# A nanobody on the surface of a Ferroglobus kinase

The binder covered a patch of helices and adjoining loops on a serine/threonine protein kinase from Ferroglobus, where nonpolar side chains lay among charged ones. It was a nanobody of 114 residues, numbered here sequentially along the chain.

Target sequence: MPKGRHSVVEFKNGVAVKKFKKELKLNFWKEAYFLTILQPFKFVPRLYKVYPEKLEIHMERLEGIPIGKYIENGFDERVLEALKICRILDRLGINKEEMTHPDKHVIIGERVWFIDFERGVLREKPANVTQFSIYLAKKLGKNDWGGLSSLLRNYKRRFDEESFKKILEFFTR

Starting nanobody: DVQLQESGGGLVQAGGSLRLSCAASGSVSRFYVMGWWRQAPGKEREFVARIAIQGLITLADSVKGRFTISIDSAENTLALQMNRLKPEDTAVYYCFAANYGEYWGQGTQVTVSS

A model of the two together, with the target as the first chain:
Amino acid sequence: MPKGRHSVVEFKNGVAVKKFKKELKLNFWKEAYFLTILQPFKFVPRLYKVYPEKLEIHMERLEGIPIGKYIENGFDERVLEALKICRILDRLGINKEEMTHPDKHVIIGERVWFIDFERGVLREKPANVTQFSIYLAKKLGKNDWGGLSSLLRNYKRRFDEESFKKILEFFTR
Amino acid sequence: DVQLQESGGGLVQAGGSLRLSCAASGSVSRFYVMGWWRQAPGKEREFVARIAIQGLITLADSVKGRFTISIDSAENTLALQMNRLKPEDTAVYYCFAANYGEYWGQGTQVTVSS
């Protein structure tokens, strides 16, 4: 993927203002769409207003630490909650994309928030859990790649709660 | 406790249609996703269709253009309209729903004859 940004985020008081370039209208509409449908959940920023004419989205300013920095201090229940949120996205059929590199797309604070849905797509069986699990295993220095790989293949195939619980257990032992 | 009950299965000739229904105990609006999975003899359960919050629909490639999923709020049911059925659609069809928990119906048999 090119390194160029699709959007710029500016802060004004308690508001985050995400602005998109004119040539990136699809990314704007995807971000607005996914943020809107995920509002009933507590793991995305509260949406204040969408300005189609400006290609701007005004949303809650989050107070927290990106997961890439947070996890340097170890693994805890907040990181586990991020994995559970990935399961919810999988059930919804929403593939967030780039969850093998979520370092700045998951914010840890009083809650766990997922941000940056502009590349989201619908999938029959999204890969959020499997991608994030690979990320976690790398960050935590897990050596049992064969064991994890087997659990992830089983989850991809079964896509059910029991196979997900075994992935959770892998990270909590 | 949540209970899901499928109905509408049966025997149908290839090219025919069936409409499956799934009744939920309590309001269907409490689920953020409902859907259908199926299992043919000797095979693993496979995804068929999903309808999620705000009407977000996903269909398996094998049923696109033939199957339609919907929620009827007035009837408090999930429906699967299956058109142009093929023998490969023969399976037990399971209703699925999720919120904080994951719930499955007991299944309804669909048999498509040549």

All structures and effects on binding described here were computed, and none was measured. Each variant carried one mutation and was compared with the best design so far.

## CDR1 and CDR2 around the target's Leu92

A52V, in CDR2, was predicted to strengthen binding. The binder's Ala52 had rested against the target's Leu92, and valine kept that contact, although binder Leu56 lost touch with target Ile94. The larger nonpolar side chain probably fitted the leucine more snugly. Val52 was carried forward.

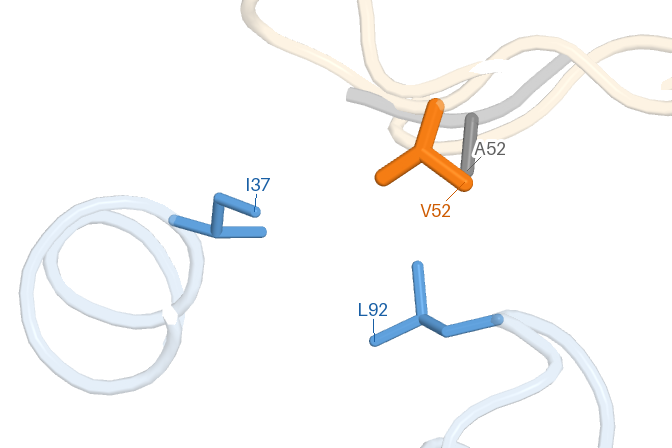
A52V beside target Ile37 and Leu92, with the old side chain in gray, the new one in orange and target residues in blue. Each close-up shows one of several predicted models, with close polar atoms joined by dashes; some don't hold up in repeat predictions, and the text doesn't count them.

For Y32F, in CDR1, the predicted effect was strongly negative. Tyr32 had packed against the target's Phe41, Ile88, Arg91 and Leu92 and hydrogen-bonded to Arg91. Phenylalanine, which lacks the hydroxyl, touched only Pro40 and Phe41, suggesting that the hydrogen bond had helped seat the ring. New contacts from binder Val33 to Leu92 and from binder Tyr100 to Arg91 did not compensate.

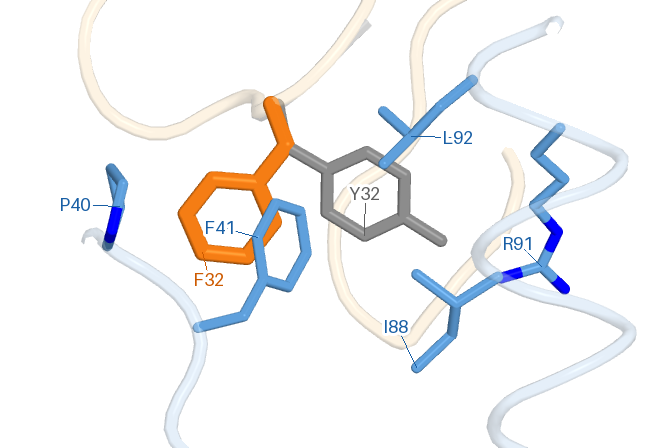
Y32F with target Pro40, Phe41, Ile88, Arg91 and Leu92.

R50S, in CDR2, was predicted to weaken binding greatly. Arg50 had hydrogen-bonded to the target backbone at Arg91, Arg123 and Glu124 while lying against Leu92 and Gly93. Serine is too short to bridge those segments, and the nanobody adopted a different pose, with Ser50 against target Trp29.

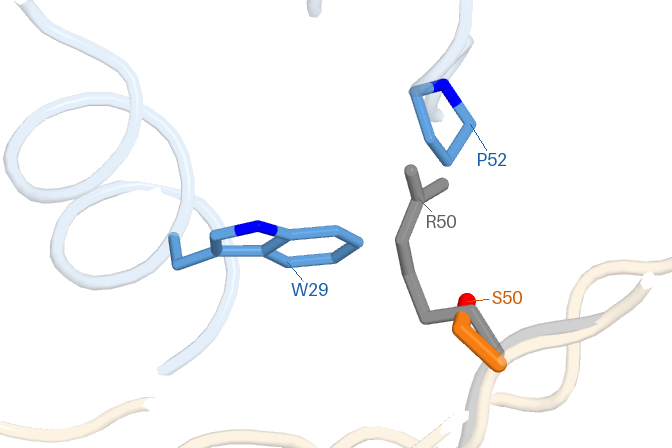
R50S near target Trp29 and Pro52, with the old binder laid onto the new pose.

V52T had a negative predicted effect. Threonine resembles valine in shape and still touched the target's Leu92, but it replaces a methyl group with a hydroxyl. That polarity was probably a poor match for the leucine. Val52 stayed.

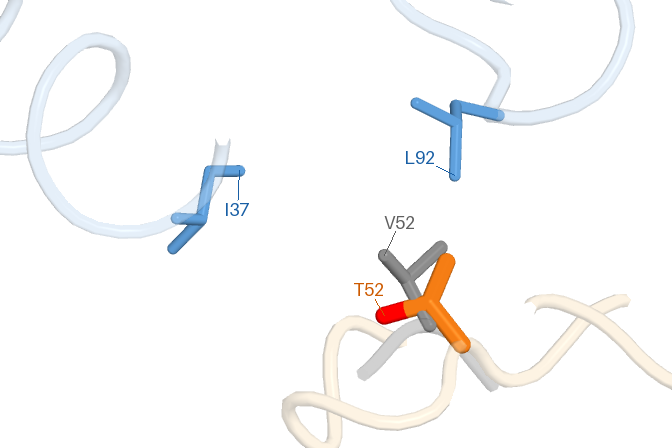
V52T beside target Ile37 and Leu92.

## CDR3 near the target's Arg91

G101Y was predicted to weaken binding. The binder's Gly101 had only grazed target Arg91, and tyrosine found no stable partner. The contacts explained little, though the loop may have needed glycine's backbone freedom.

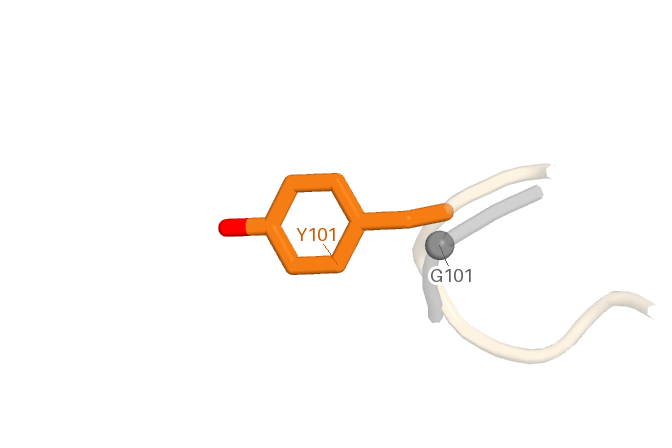
G101Y, with no target residue close enough to be drawn.

Next door, the predicted effect of Y100E was positive. Tyrosine and glutamate both made only glancing contact with the target's Arg91, so no new interaction accounted for the gain. A negative charge may have been favorable near this arginine-rich helix. Glu100 joined Val52 in the best design so far.

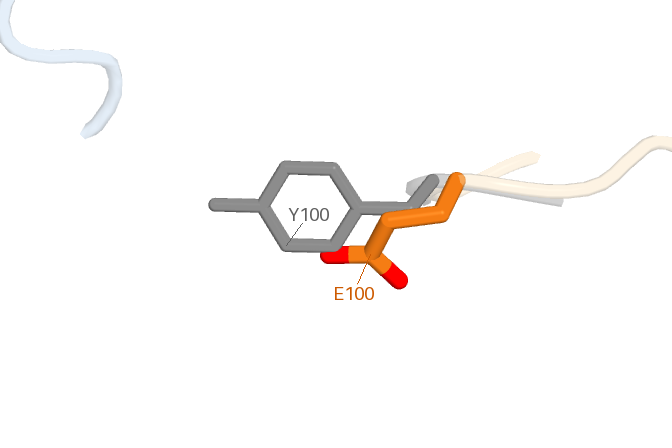
Y100E, with no target residue close enough to be drawn.

## The nonpolar patch under CDR1 and CDR2

Y32V was predicted to weaken binding severely, and the variant could not be placed reliably on the target. Valine has neither the ring that had lain among the target's Phe41, Ile88 and Leu92 nor the hydroxyl available to Arg91, so both kinds of interaction were probably forfeited.

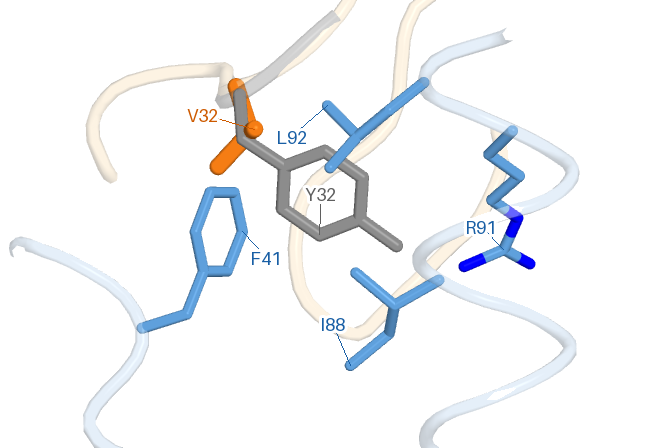
Y32V laid onto the earlier pose, with target Phe41, Ile88, Arg91 and Leu92.

L56F, in CDR2, left predicted binding essentially unchanged. In the best design so far, Leu56 touched the target's Tyr33, Ile94 and Leu122. Phenylalanine kept these partners and also reached Ile37 and Leu92, so the patch had room for a ring, but wider contact brought no advantage. Leucine was retained.

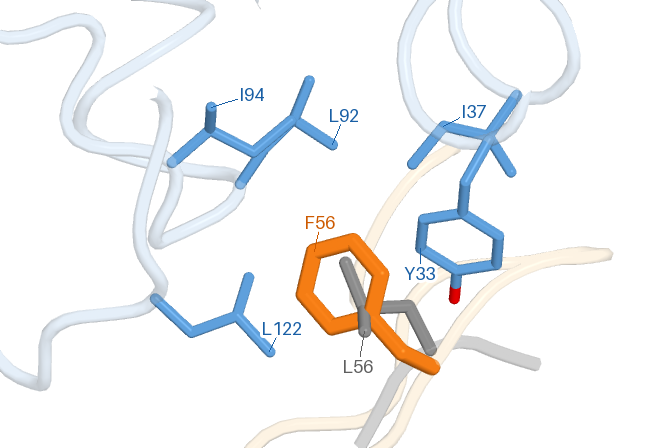
L56F among target Tyr33, Ile37, Leu92, Ile94 and Leu122.

## Charged residues and the target's loops

With E102N, in CDR3, the predicted effect was strongly negative. Glu102 had formed salt bridges with the target's Arg87 and Arg91, touched Asp160 and Glu161, and hydrogen-bonded to the Glu161 backbone. With the shorter, neutral asparagine, no dependable pose emerged. The salt bridges had apparently outweighed any repulsion from nearby Glu161.

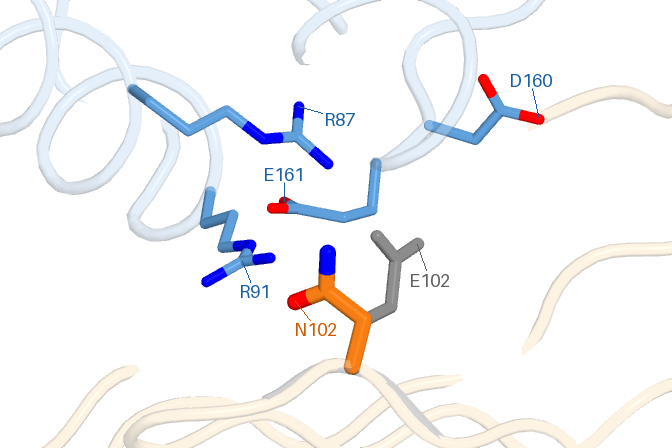
E102N laid onto the earlier pose, with target Arg87, Arg91, Asp160 and Glu161.

T58V, in CDR2, was predicted to weaken binding. Thr58 had brushed the target's Leu122 and Arg123, whereas valine brushed only Leu122. Such faint contacts hardly explained the loss, but a small polar side chain may have suited this edge better.

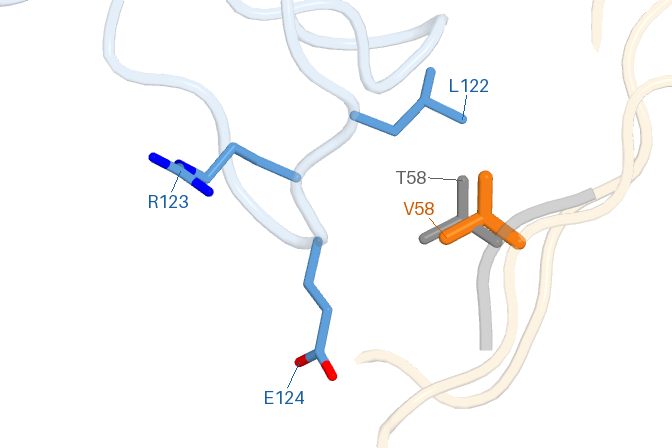
T58V near target Leu122, Arg123 and Glu124.

E102H had a large negative predicted effect and left the pose uncertain. Histidine can form hydrogen bonds, but it cannot offer a negative charge to the target's Arg87 and Arg91. Together with asparagine, it pointed to the carboxylate as the important feature.

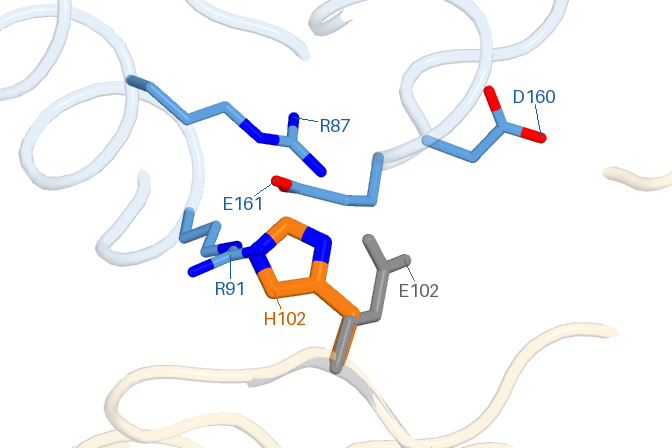
E102H laid onto the earlier pose, with target Arg87, Arg91, Asp160 and Glu161.

R50K was predicted to weaken binding sharply, with no convincing placement of the nanobody. Lysine preserves the positive charge but lacks arginine's broad, flat guanidinium group. That group's geometry was probably needed to reach the target backbone at Arg91, Arg123 and Glu124 at once, which serine could not do either.

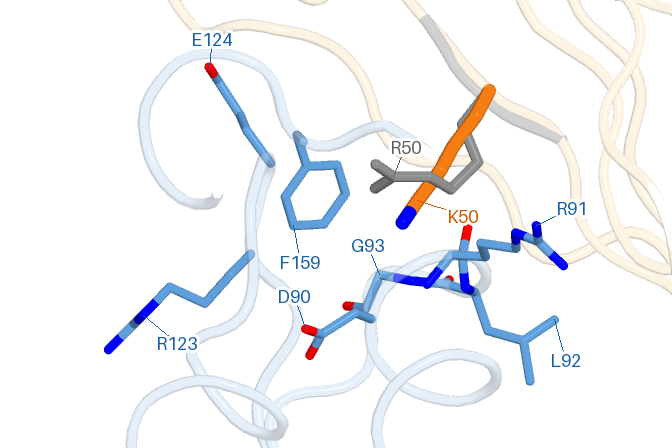
R50K laid onto the earlier pose, with target Asp90, Arg91, Leu92, Gly93, Arg123, Glu124 and Phe159.

## CDR1 between the target's Phe41 and Arg91

Y32F, now made in the design carrying Val52 and Glu100, again had a strongly negative predicted effect. Phenylalanine touched only the target's Phe41, giving up Ile88, Leu92 and the hydrogen bond to Arg91. The need for the hydroxyl thus appeared in both backgrounds.

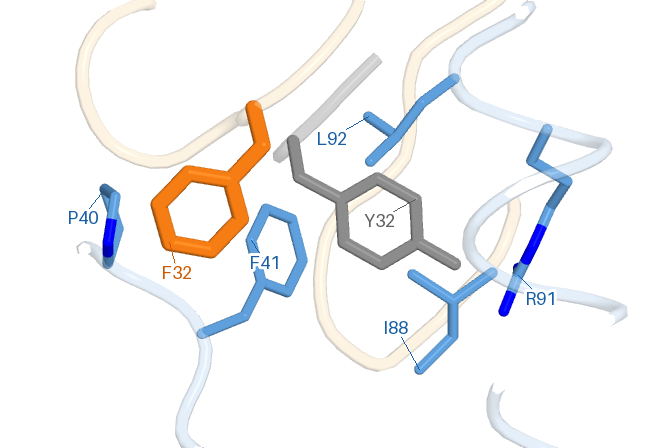
Y32F with target Pro40, Phe41, Ile88, Arg91 and Leu92.

Y32D was also predicted to weaken binding greatly. Aspartate could in principle pair with the target's Arg91, but it touched only Phe41, and added packing of binder Glu102 against Arg91 did not make up the loss. The position seemed to require a large ring and a polar tip together.

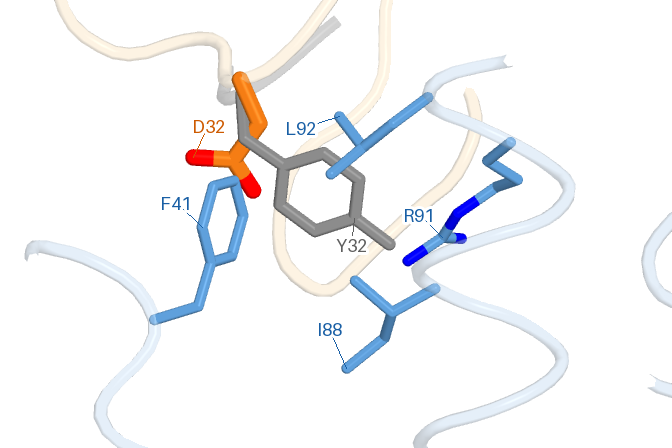
Y32D with target Phe41, Ile88, Arg91 and Leu92.

## CDR2 beside the target's Leu122 and Leu92

The predicted effect of T58R was strongly negative, and the model gave no trustworthy pose. Threonine had only skimmed the target's Leu122 and Arg123. A long, positive side chain may have crowded that loop or been repelled by Arg123, although the contacts could not settle this.

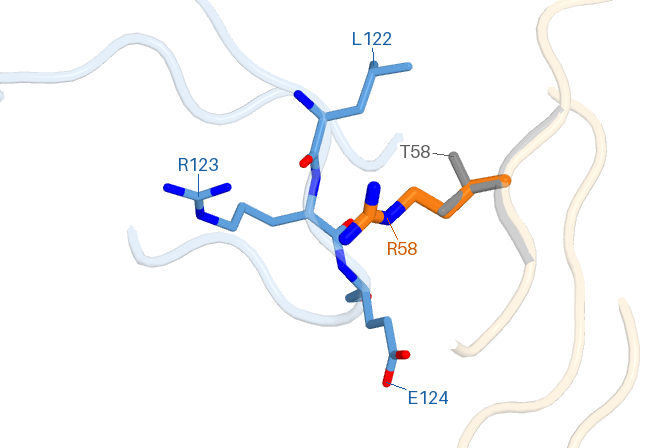
T58R laid onto the earlier pose, with target Leu122, Arg123 and Glu124.

L56P was predicted to strengthen binding. Proline kept leucine's contacts with the target's Tyr33 and Leu122 and exchanged Ile94 for Ile37. Since phenylalanine had also reached Ile37 without benefit, the gain may have come from proline holding CDR2 in a suitable shape. Pro56 was carried forward.

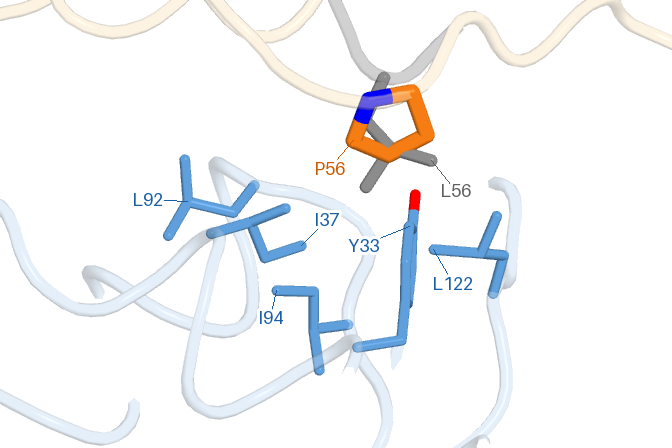
L56P among target Tyr33, Ile37, Leu92, Ile94 and Leu122.

For V52S, the predicted effect was negative. Serine replaced valine's packing against the target's Leu92 with a hydrogen bond to that residue's backbone. Elsewhere, binder Val33 met target Arg91 and binder Gln54 met target Ile37 and Pro40, while binder Asp61 lost its backbone hydrogen bond to target Glu124, along with the closeness of their like charges. As with threonine, a hydroxyl seemed a poor substitute for nonpolar bulk, and Val52 remained.

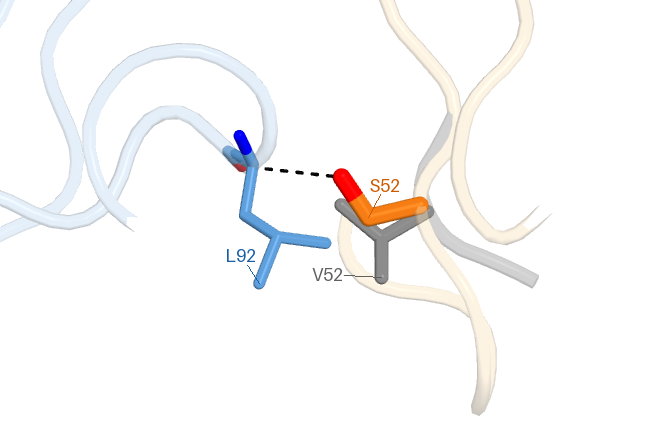
V52S beside target Leu92.

## The whole interface

The best design overall combined A52V, Y100E and L56P. It was predicted to bind much more strongly than the starting nanobody, and its interface was modelled with confidence.

Final nanobody: DVQLQESGGGLVQAGGSLRLSCAASGSVSRFYVMGWWRQAPGKEREFVARIVIQGPITLADSVKGRFTISIDSAENTLALQMNRLKPEDTAVYYCFAANEGEYWGQGTQVTVSS

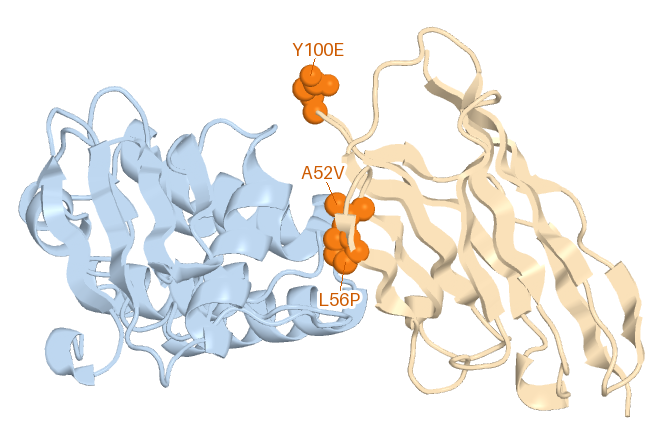
The final complex, with the target in pale blue, the binder in pale orange and the side chains that differ from the start as orange spheres.

The predictions favored a binder anchored around the target's Arg91 by Tyr32, Arg50 and Glu102. Position 32 needed an aromatic ring with a hydroxyl, position 50 a guanidinium group to bond to the target backbone, and position 102 a carboxylate for the target's Arg87 and Arg91. The framework contributed contacts that were never varied: binder Trp37 lay against target Lys125 and Phe159, binder Phe47 against target Glu124, and binder Glu44 paired with target Arg157.

Around these anchors, the predictions favored nonpolar valine at binder position 52 against the target's Leu92, proline at 56 against the target's Tyr33, Ile37 and Leu122, and glutamate at 100. They argued against even conservative replacement of the anchors, a hydroxyl at 52, tyrosine in place of Gly101, and valine or especially arginine in place of Thr58.